Client: Which surface of the target, an alpha/beta fold hydrolase from Pseudomonadota, does my 77-residue minibinder cover?

Target: MSAPRPTLLLLPGLLNDAQLWHAQRVALADVAECVVGDITQGENMRALATQVLAQMPPRFALAGFSLGGYVAQEILRIAPERVERLALLDTSARADSPERVAQRRAQEASVRGGKTFLGFGERLMRHYVHPSRWQDAALLERVRGMTQRLGVEVFVRQNRLEREDGRALLRAYTGPVLVLCGQDDTITPPTLHEEMAALAVQAQLVQIPACGHLSPLEQPQAVSDALREWLLA

Starting binder: DLRLLLFYIAGDADPESSEEALEGIEEFLRRYPNASREVREFADEAYERIERSDEEEFEEFLDELEEEYGEYLRPLP

Predicted structure:
């Protein structure tokens, strides 16, 4: 009898839902049972990670994108023995600086004083995606729709989650690690991913050309291929 | 500081209209009455320019902000 497919927990980013991972869920269906974690509810990082863990089998593969990468690090902090393999996509292991915390507070104040939240617009998206995508209406509308549906209360809640330093966790984790980013990611640059890969005991580093921060949407095939290789390693 | 003012002008969710940007500046000035002279002068100048702008001129102003201060407007993960 063949072994059952491992469960792969996929964690989205800030104001993302399962649509972030759609291409990967389709592409990886033959090698994993994909579960997209809900990271939109939770008063703090520990509570959120605990809620997600309660829905998982005893052992699973874990992939986190952006904010989901910080949630993945919190899961690793709580229950490292449950994580068979780790993938960190377009993220960081560094804690927020005081300046970044101040920026989050300003962003919260801005949206609470405003009217209707319409999701991420084209101008903001220029920071998220490679310049070749700035006129990609289908991509931009997909992200705007997702961010609009999740809304301002989720935005505020997720910005209040503490981004803690995870570098010691990566140093201690001995399972297979994939570290992946877009080569042109300006939000979490490649240097942060080089750092994470250097800390991990057994890491693969993948930097995708012509790709910004939203690698699962911008380069779905390249991301799916990297995840497949990491799952089968 | 200037980064905070810029988020009140543009934010993570693009302002839908020049009126929203003007409201952002007003809110910043109310919330931070002791902001430095440089920041307050920037806010006053931005307010006057936006107030006089039509839609295309407002979009041009936002483009100029991104060109000059884009790194300050970069979102966080």
């Amino acid at each position: 009898m063949s072994a059952p497919r491992p469960t792969l927990l996929l964690l989205p980013g800030l104001l993302n839902d399962a649509q972030l991972w759609h291409a990967q869920r389709v592409a990886l269906a033959d090698v994993a049972e994909c579960v997209v974690g809900d990271i939109t509810q939770g008063e703090n990082m520990r509570a959120l990670a605990t809620q997600v863990l309660a829905q998982m089998p005893p052992r699973f593969a874990l992939a986190g994108f952006s904010l989901g990468g910080y949630v993945a690090q919190e899961i690793l902090r709580i229950a490292p023995e449950r994580v068979e393999r780790l993938a960190l996509l377009d993220t960081s292991a560094r804690a927020d600086s005081p300046e970044r915390v101040a920026q989050r507070r300003a962003q919260e104040a801005s949206v609470r004083g405003g009217k209707t939240f319409l999701g991420f617009g084209e101008r903001l998206m220029r920071h998220y995606v490679h310049p070749s995508r700035w006129q990609d209406a289908a991509l931009l509308e997909r992200v705007r729709g997702m961010t609009q549906r999740l809304g301002v209360e989720v935005f505020v809640r997720q910005n209040r989650l503490e981004r803690e330093d995870g570098r010691a966790l990566l140093r201690a984790y001995t399972g297979p690690v994939l570290v992946l980013c877009g080569q042109d990611d300006t939000i979490t640059p490649p240097t942060l991913h080089e750092e994470m890969a250097a800390l991990a005991v057994q890491a693969q580093l993948v930097q995708i050309p012509a790709c910004g921060h939203l690698s699962p949407l911008e380069q779905p095939q390249a991301v799916s291929d990297a995840l497949r290789e990491w799952l089968l390693a | 500081d200037l980064r905070l003012l810029l988020f009140y002008i543009a934010g993570d969710a693009d302002p839908e209209s020049s009126e929203e940007a003007l409201e952002g500046i007003e809110e910043f000035l109310r919330r931070y009455p002791n902001a430095s002279r440089e920041v307050r002068e920037f806010a006053d100048e931005a307010y006057e320019r936006i107030e006089r702008s039509d839609e295309e001129e407002f979009e041009e102003f936002l483009d100029e902000l991104e060109e000059e201060y884009g790194e300050y407007l970069r979102p966080l993960p």

Consultant: It covers the target's helices around Q107 and R123, the loop between them, and another loop around I187. All structures and binding effects here are computed, not measured.

Client: My Y8, in helix 1, rests on the target's A109. Is Y8W bad news for binding?

Consultant: Neither good nor bad, by the prediction, so the starting design remains the current lead. W8 reaches the target's S110, G113 and K115, but binder D12 loses Q107 and F155, which may cancel any gain.

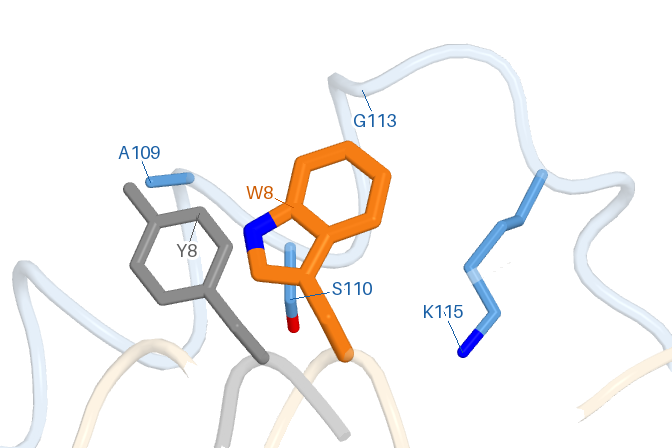
Y8W beside target A109, S110, G113 and K115, with the old side chain gray, the new one orange and target residues blue. Here and below, any dashes link polar atoms that lie close in one sampled model; the text counts only contacts that most of the models share.

Client: My F7 lies against target Q103 and Q107, while loop residue D12 hydrogen-bonds to Q107 and touches F155. Is F7V with D12F likely to be harmful?

Consultant: No, it is predicted to help, and becomes the current lead. V7 sits on the target's A106 and Q107. F12 meets Q107, F120, L124 and F155, and its backbone bonds to S110. That largely hydrophobic patch plausibly suits a ring better than a carboxylate, though neither substitution is tested alone.

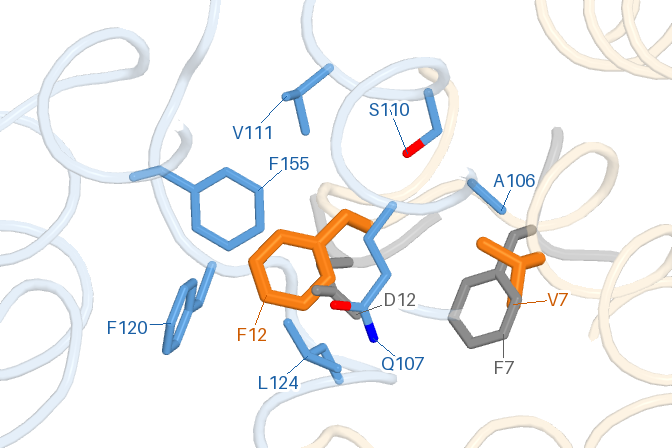
F7V and D12F among target A106, Q107, F120, L124 and F155.

Client: V7 has those contacts, and my D63, in helix 4, pairs with target R123. V7A plus D63E: good idea or bad?

Consultant: Bad idea; predicted binding drops. E63 reaches both R123 and R126 on the target, but A7 keeps only A106. Lost packing may outweigh the added salt bridge, although either substitution could be responsible.

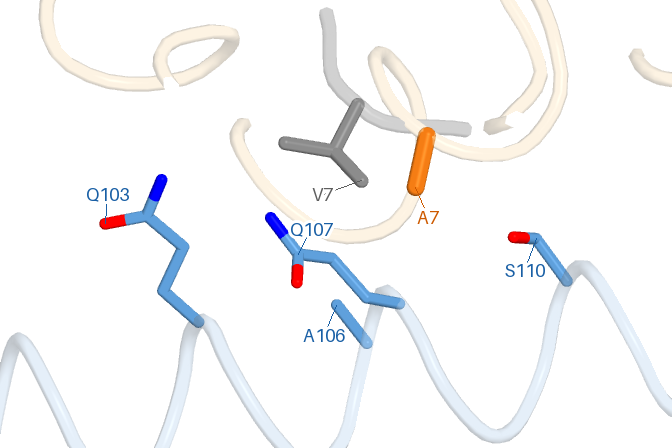
V7A near target Q103, A106, Q107 and S110.

Client: My R3, in helix 1, leans on target Q103. Is R3L bad news?

Consultant: Yes, the mutant is predicted to bind less well. L3 still touches Q103, while binder Y8, E66 and P77 lose contacts and others gain some. The contacts offer no clear explanation.

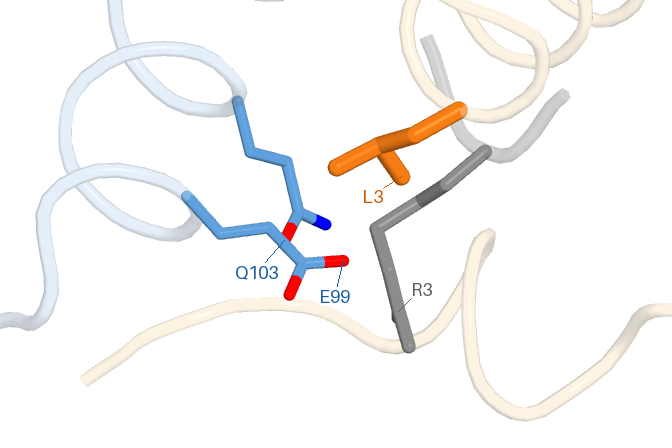
R3L beside target E99 and Q103.

Client: My E51, in helix 3, has no lasting contact with the target. Is E51R likely to do harm?

Consultant: No, it is predicted to be neutral, and is not kept. R51 also stays clear of the target, which probably explains why reversing the charge matters so little.

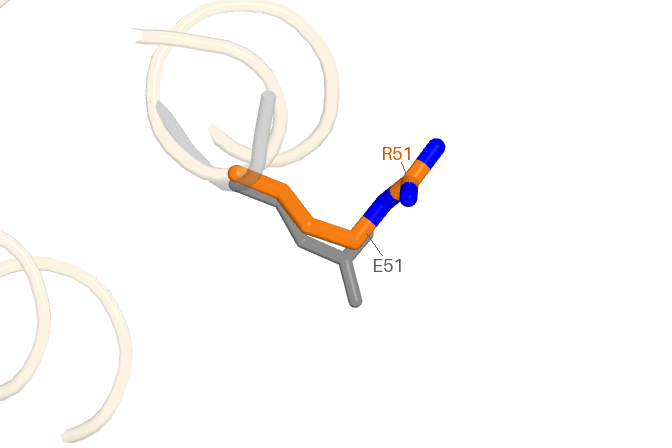
E51R, with no target residue close enough to draw.

Client: My loop residue A13 touches target F117, and E66, in helix 4, touches R123 and hydrogen-bonds to H127. Are A13D and E66I a good idea?

Consultant: No, modelled affinity falls. D13 adds a salt bridge to the target's K115, but I66 cannot keep the H127 bond, and binder F12 loses its backbone bond to S110. Those losses may dominate, but the blame cannot be divided.

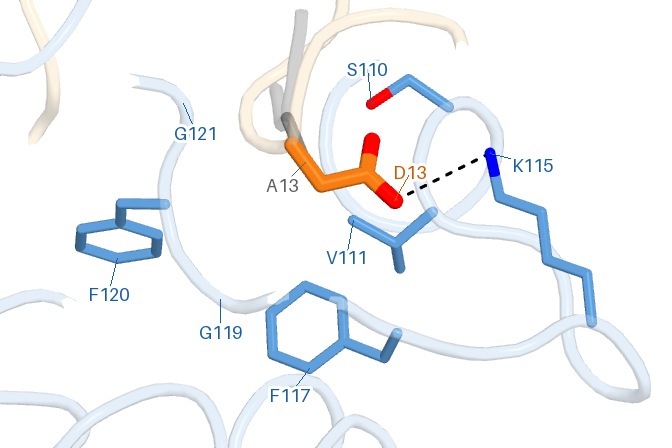
A13D near target S110, K115, F117 and G121.

Client: My L62, in helix 4, rests against target R123. Would L62E be bad news?

Consultant: Yes, binding is predicted to weaken. E62 forms a salt bridge with R123, but binder E66 loses touch with that arginine. With binder E59 and D63 already nearby, another acid may simply crowd the site.

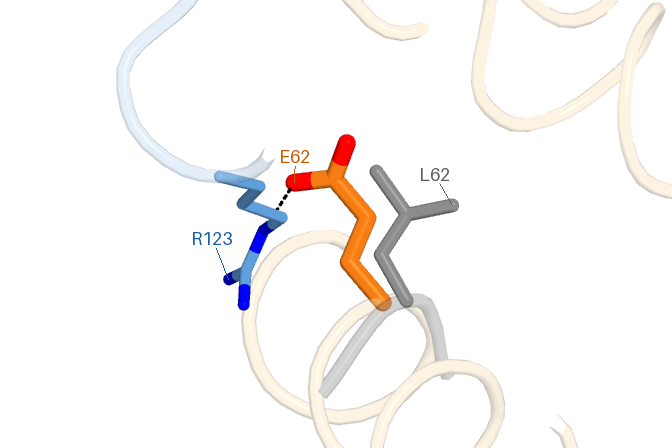
L62E beside target R123.

Client: In my tail, P75 nestles among target L124, H127, Y128 and I187. Is P75L likely to hurt?

Consultant: Yes, it is predicted to hurt. L75 leaves H127 and I187 for F120 and F155, keeping L124 and Y128. Binder F12 loses Q107 and L124, so the larger side chain may be competing for its patch.

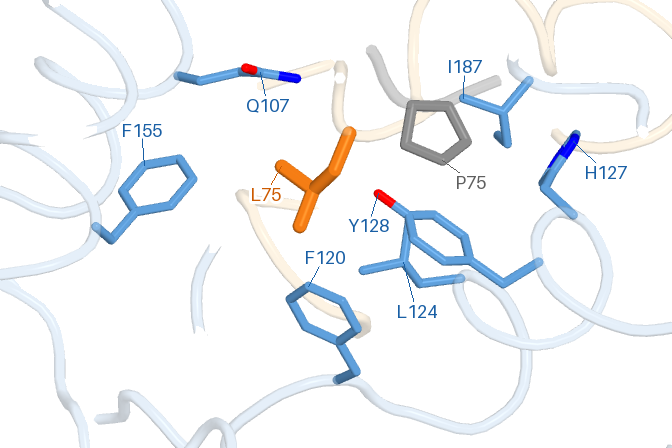
P75L among target F120, L124, H127, Y128, F155 and I187.

Client: My last residue, P77, touches target I187 and T188, and its backbone bonds to R104 and R163. P77W: good idea or bad?

Consultant: Bad idea; computed binding declines. W77 keeps the same partners, but binder F12 loses L124, and binder R74 comes near the target's like-charged R100. The bulk may shift the binder without adding grip.

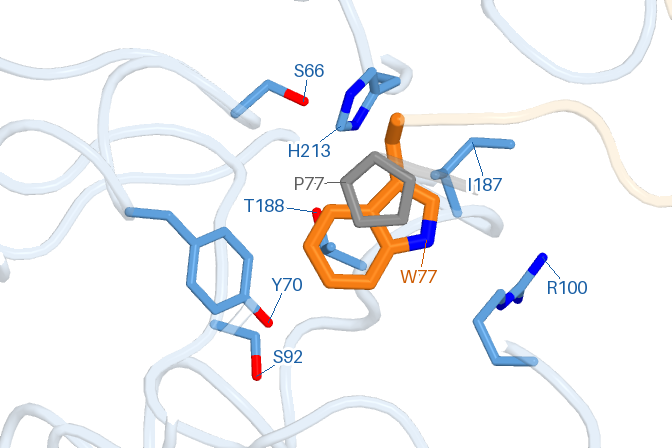
P77W near target Y70, R100, I187 and T188.

Client: A13 still touches target F117. Is A13R bad news?

Consultant: No, it is very good news: predicted binding improves greatly, and this becomes the current lead. R13 lies along the target's S110 and K115, bonding to the S110 backbone and, through its own backbone, to K115. Binder V7 and Y8 also settle onto S110. Arginine's reach and hydrogen-bond donors probably help secure this helix end, where backbone carbonyls tend to be exposed.

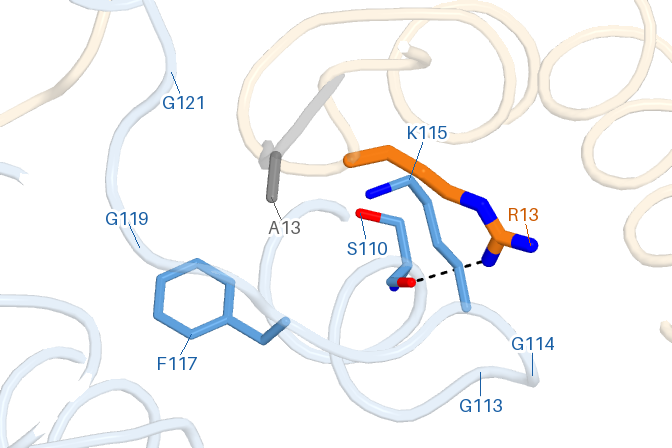
A13R near target S110, G113, G114, K115 and F117.

Client: V7 now touches target A106 and S110, with a backbone bond to S110. Is V7I likely to be harmful?

Consultant: Yes, the prediction is weaker binding. I7 meets Q103, A106 and Q107 but leaves S110, and binder R13 no longer lies against K115. Even an extra methyl group may be enough to displace helix 1.

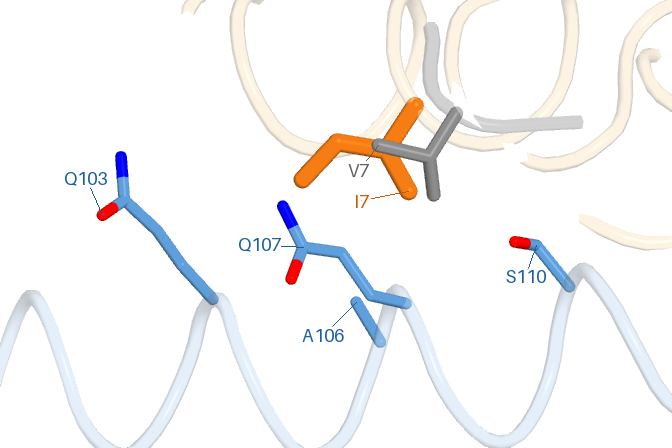
V7I beside target Q103, A106, Q107 and S110.

Client: R3 leans on target Q103, and my L73, in helix 4, only grazes Q103 and H127. R3K with L73R: good idea or bad?

Consultant: Bad idea; predicted binding drops sharply. K3 pairs with the target's E99 and R73 makes only glancing contacts, while binder V7 and Y8 come off S110. Helix 1 seems to slip, though either substitution could cause that.

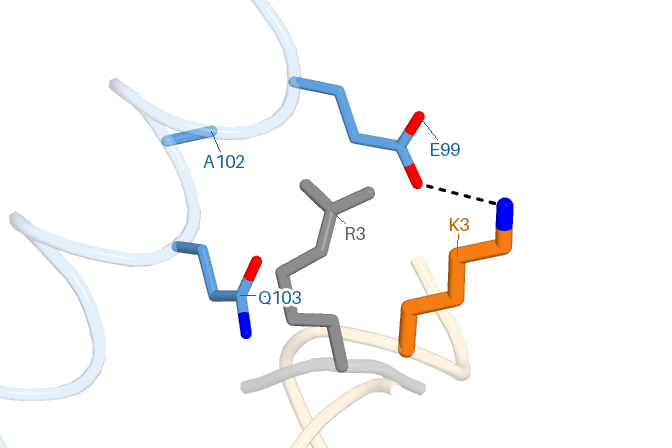
R3K near target E99, A102 and Q103.

Client: My loop residue P15 brushes target K115, and E20, in helix 2, forms a salt bridge with it. Are P15Q and E20Q bad news?

Consultant: Yes, the predicted loss is large. Q15 touches the target's L118, Q20 meets K115 without a salt bridge, and binder V7 and Y8 again leave S110. Losing the charge, proline's rigidity or both may loosen this region.

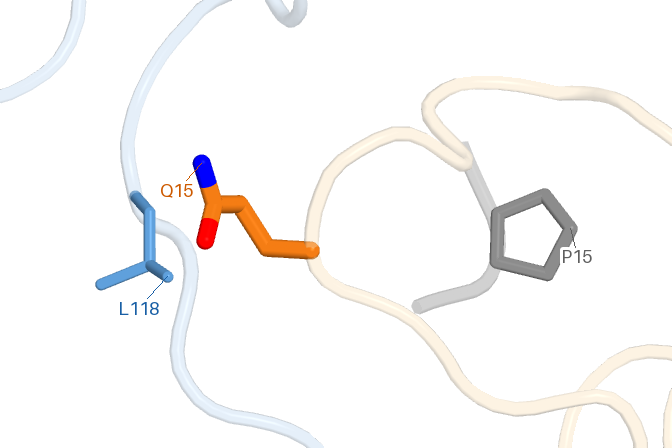
P15Q near target L118, with the old binder laid onto the new pose.

Client: My tail residue R74 rests on target T186 and I187. Is R74K likely to do harm?

Consultant: No, predicted binding holds steady, and the current lead stands. K74 keeps I187 and bonds to the T186 backbone, while its own backbone bonds to Q107. Either long, basic side chain seems to serve.

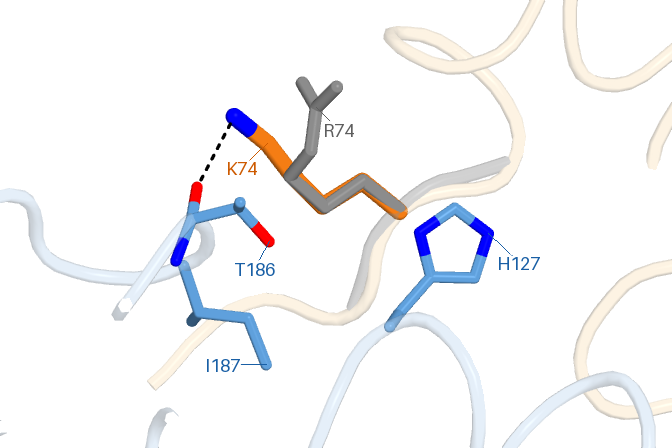
R74K near target H127, T186 and I187.

Client: Y8 now bonds to the target's A109 backbone and lies on S110. Y8I: good idea or bad?

Consultant: Bad idea; modelled affinity falls steeply. I8 makes no lasting contact, binder V7 leaves S110, and binder R13 loses its backbone bond to K115. Since tryptophan is tolerated in the starting design, this position may need a large ring able to donate a hydrogen bond.

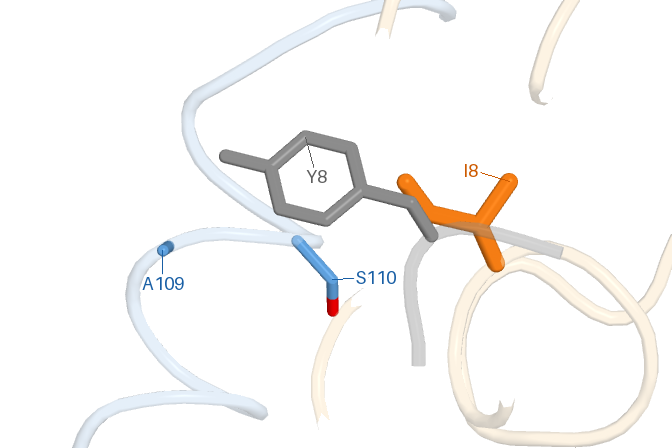
Y8I beside target A109 and S110.

Client: P75 sits among target L124, H127, Y128 and I187, and my L76 touches R100, Q103 and R104. Is P75F with L76Y bad news?

Consultant: Yes, predicted binding is far weaker. Y76 keeps R100 and Q103, adding I187 and a backbone bond to R104. F75 moves onto F120 and F155, and binder F12 loses Q107 and L124, just as with P75L. That suggests the same competition, though Y76 may contribute.

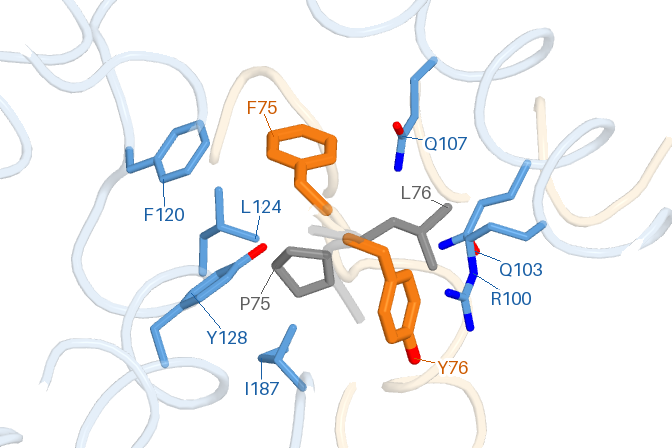
P75F and L76Y among target R100, Q103, F120, L124, Y128 and I187.

Client: R3 touches target Q103, and the backbone of my Y72, in helix 4, bonds to it. Are R3F and Y72G likely to hurt?

Consultant: Yes, severely, according to the prediction. F3 has no stable contact, G72 only skims Q103, and binder R13 loses its backbone bond to K115. Glycine may also loosen the helix, but the two effects cannot be separated.

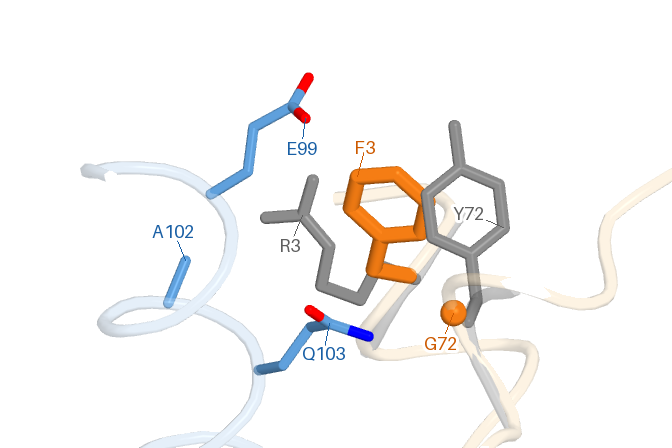
R3F and Y72G near target E99, A102 and Q103.

Client: R3 still touches target Q103, and my loop residue D14 lies on G121, bonding to its backbone. R3H with D14E: good idea or bad?

Consultant: Bad idea; predicted binding drops. H3 keeps Q103, and E14 keeps G121 while adding L124 and a backbone bond to K115. Binder E20 loses its salt bridge to K115, which may be the cost, though which substitution causes it is unclear.

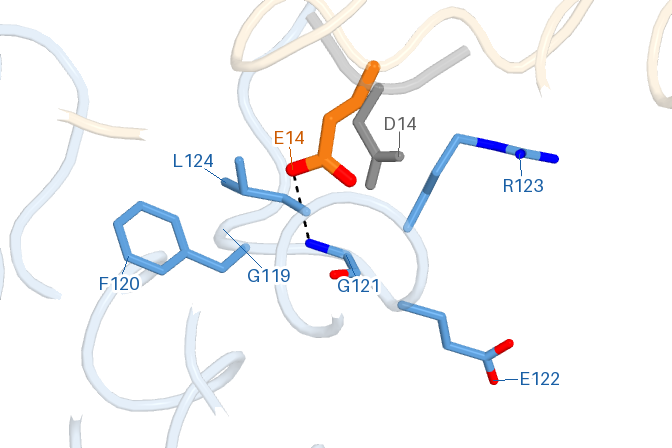
D14E near target F120, G121, R123 and L124.

Client: Which design comes out best?

Consultant: The one carrying F7V, D12F and A13R. It is predicted to bind far better than the starting design, with a confidently modelled interface.

Its sequence: DLRLLLVYIAGFRDPESSEEALEGIEEFLRRYPNASREVREFADEAYERIERSDEEEFEEFLDELEEEYGEYLRPLP

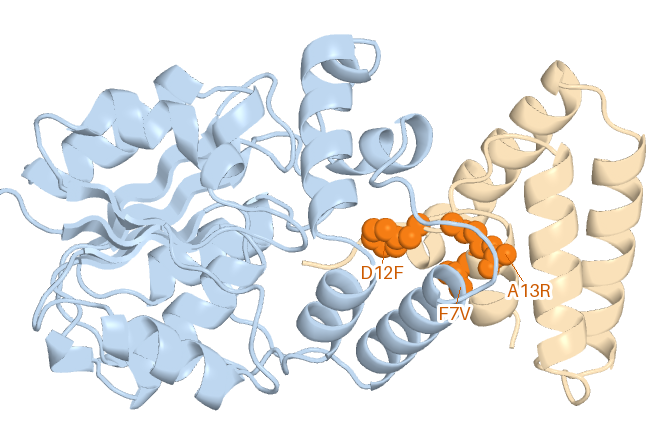
The final complex, with the target pale blue, the binder pale orange and side chains that differ from the start as orange spheres.

Client: So what does this target want from a binder?

Consultant: The predictions favor a firm hold around the target's S110 and K115: a compact valine at binder position 7, a hydrogen-bonding aromatic at 8 and arginine at 13, with E20 nearby to pair with K115. They favor phenylalanine at 12 against the target's F120, L124 and F155, and prolines at binder 75 and 77 around the I187 loop. The best design also meets target R123 with acidic E59 and D63 and nonpolar L62. Arginine looks safest at binder position 3, while 74 accepts lysine and 51 tolerates charge reversal.

They disfavor extra bulk at 7, 75 or 77, another acid at 62, and substitutions that pull helix 1 off S110. A new salt bridge is no guarantee of better predicted binding when neighboring contacts are lost with it.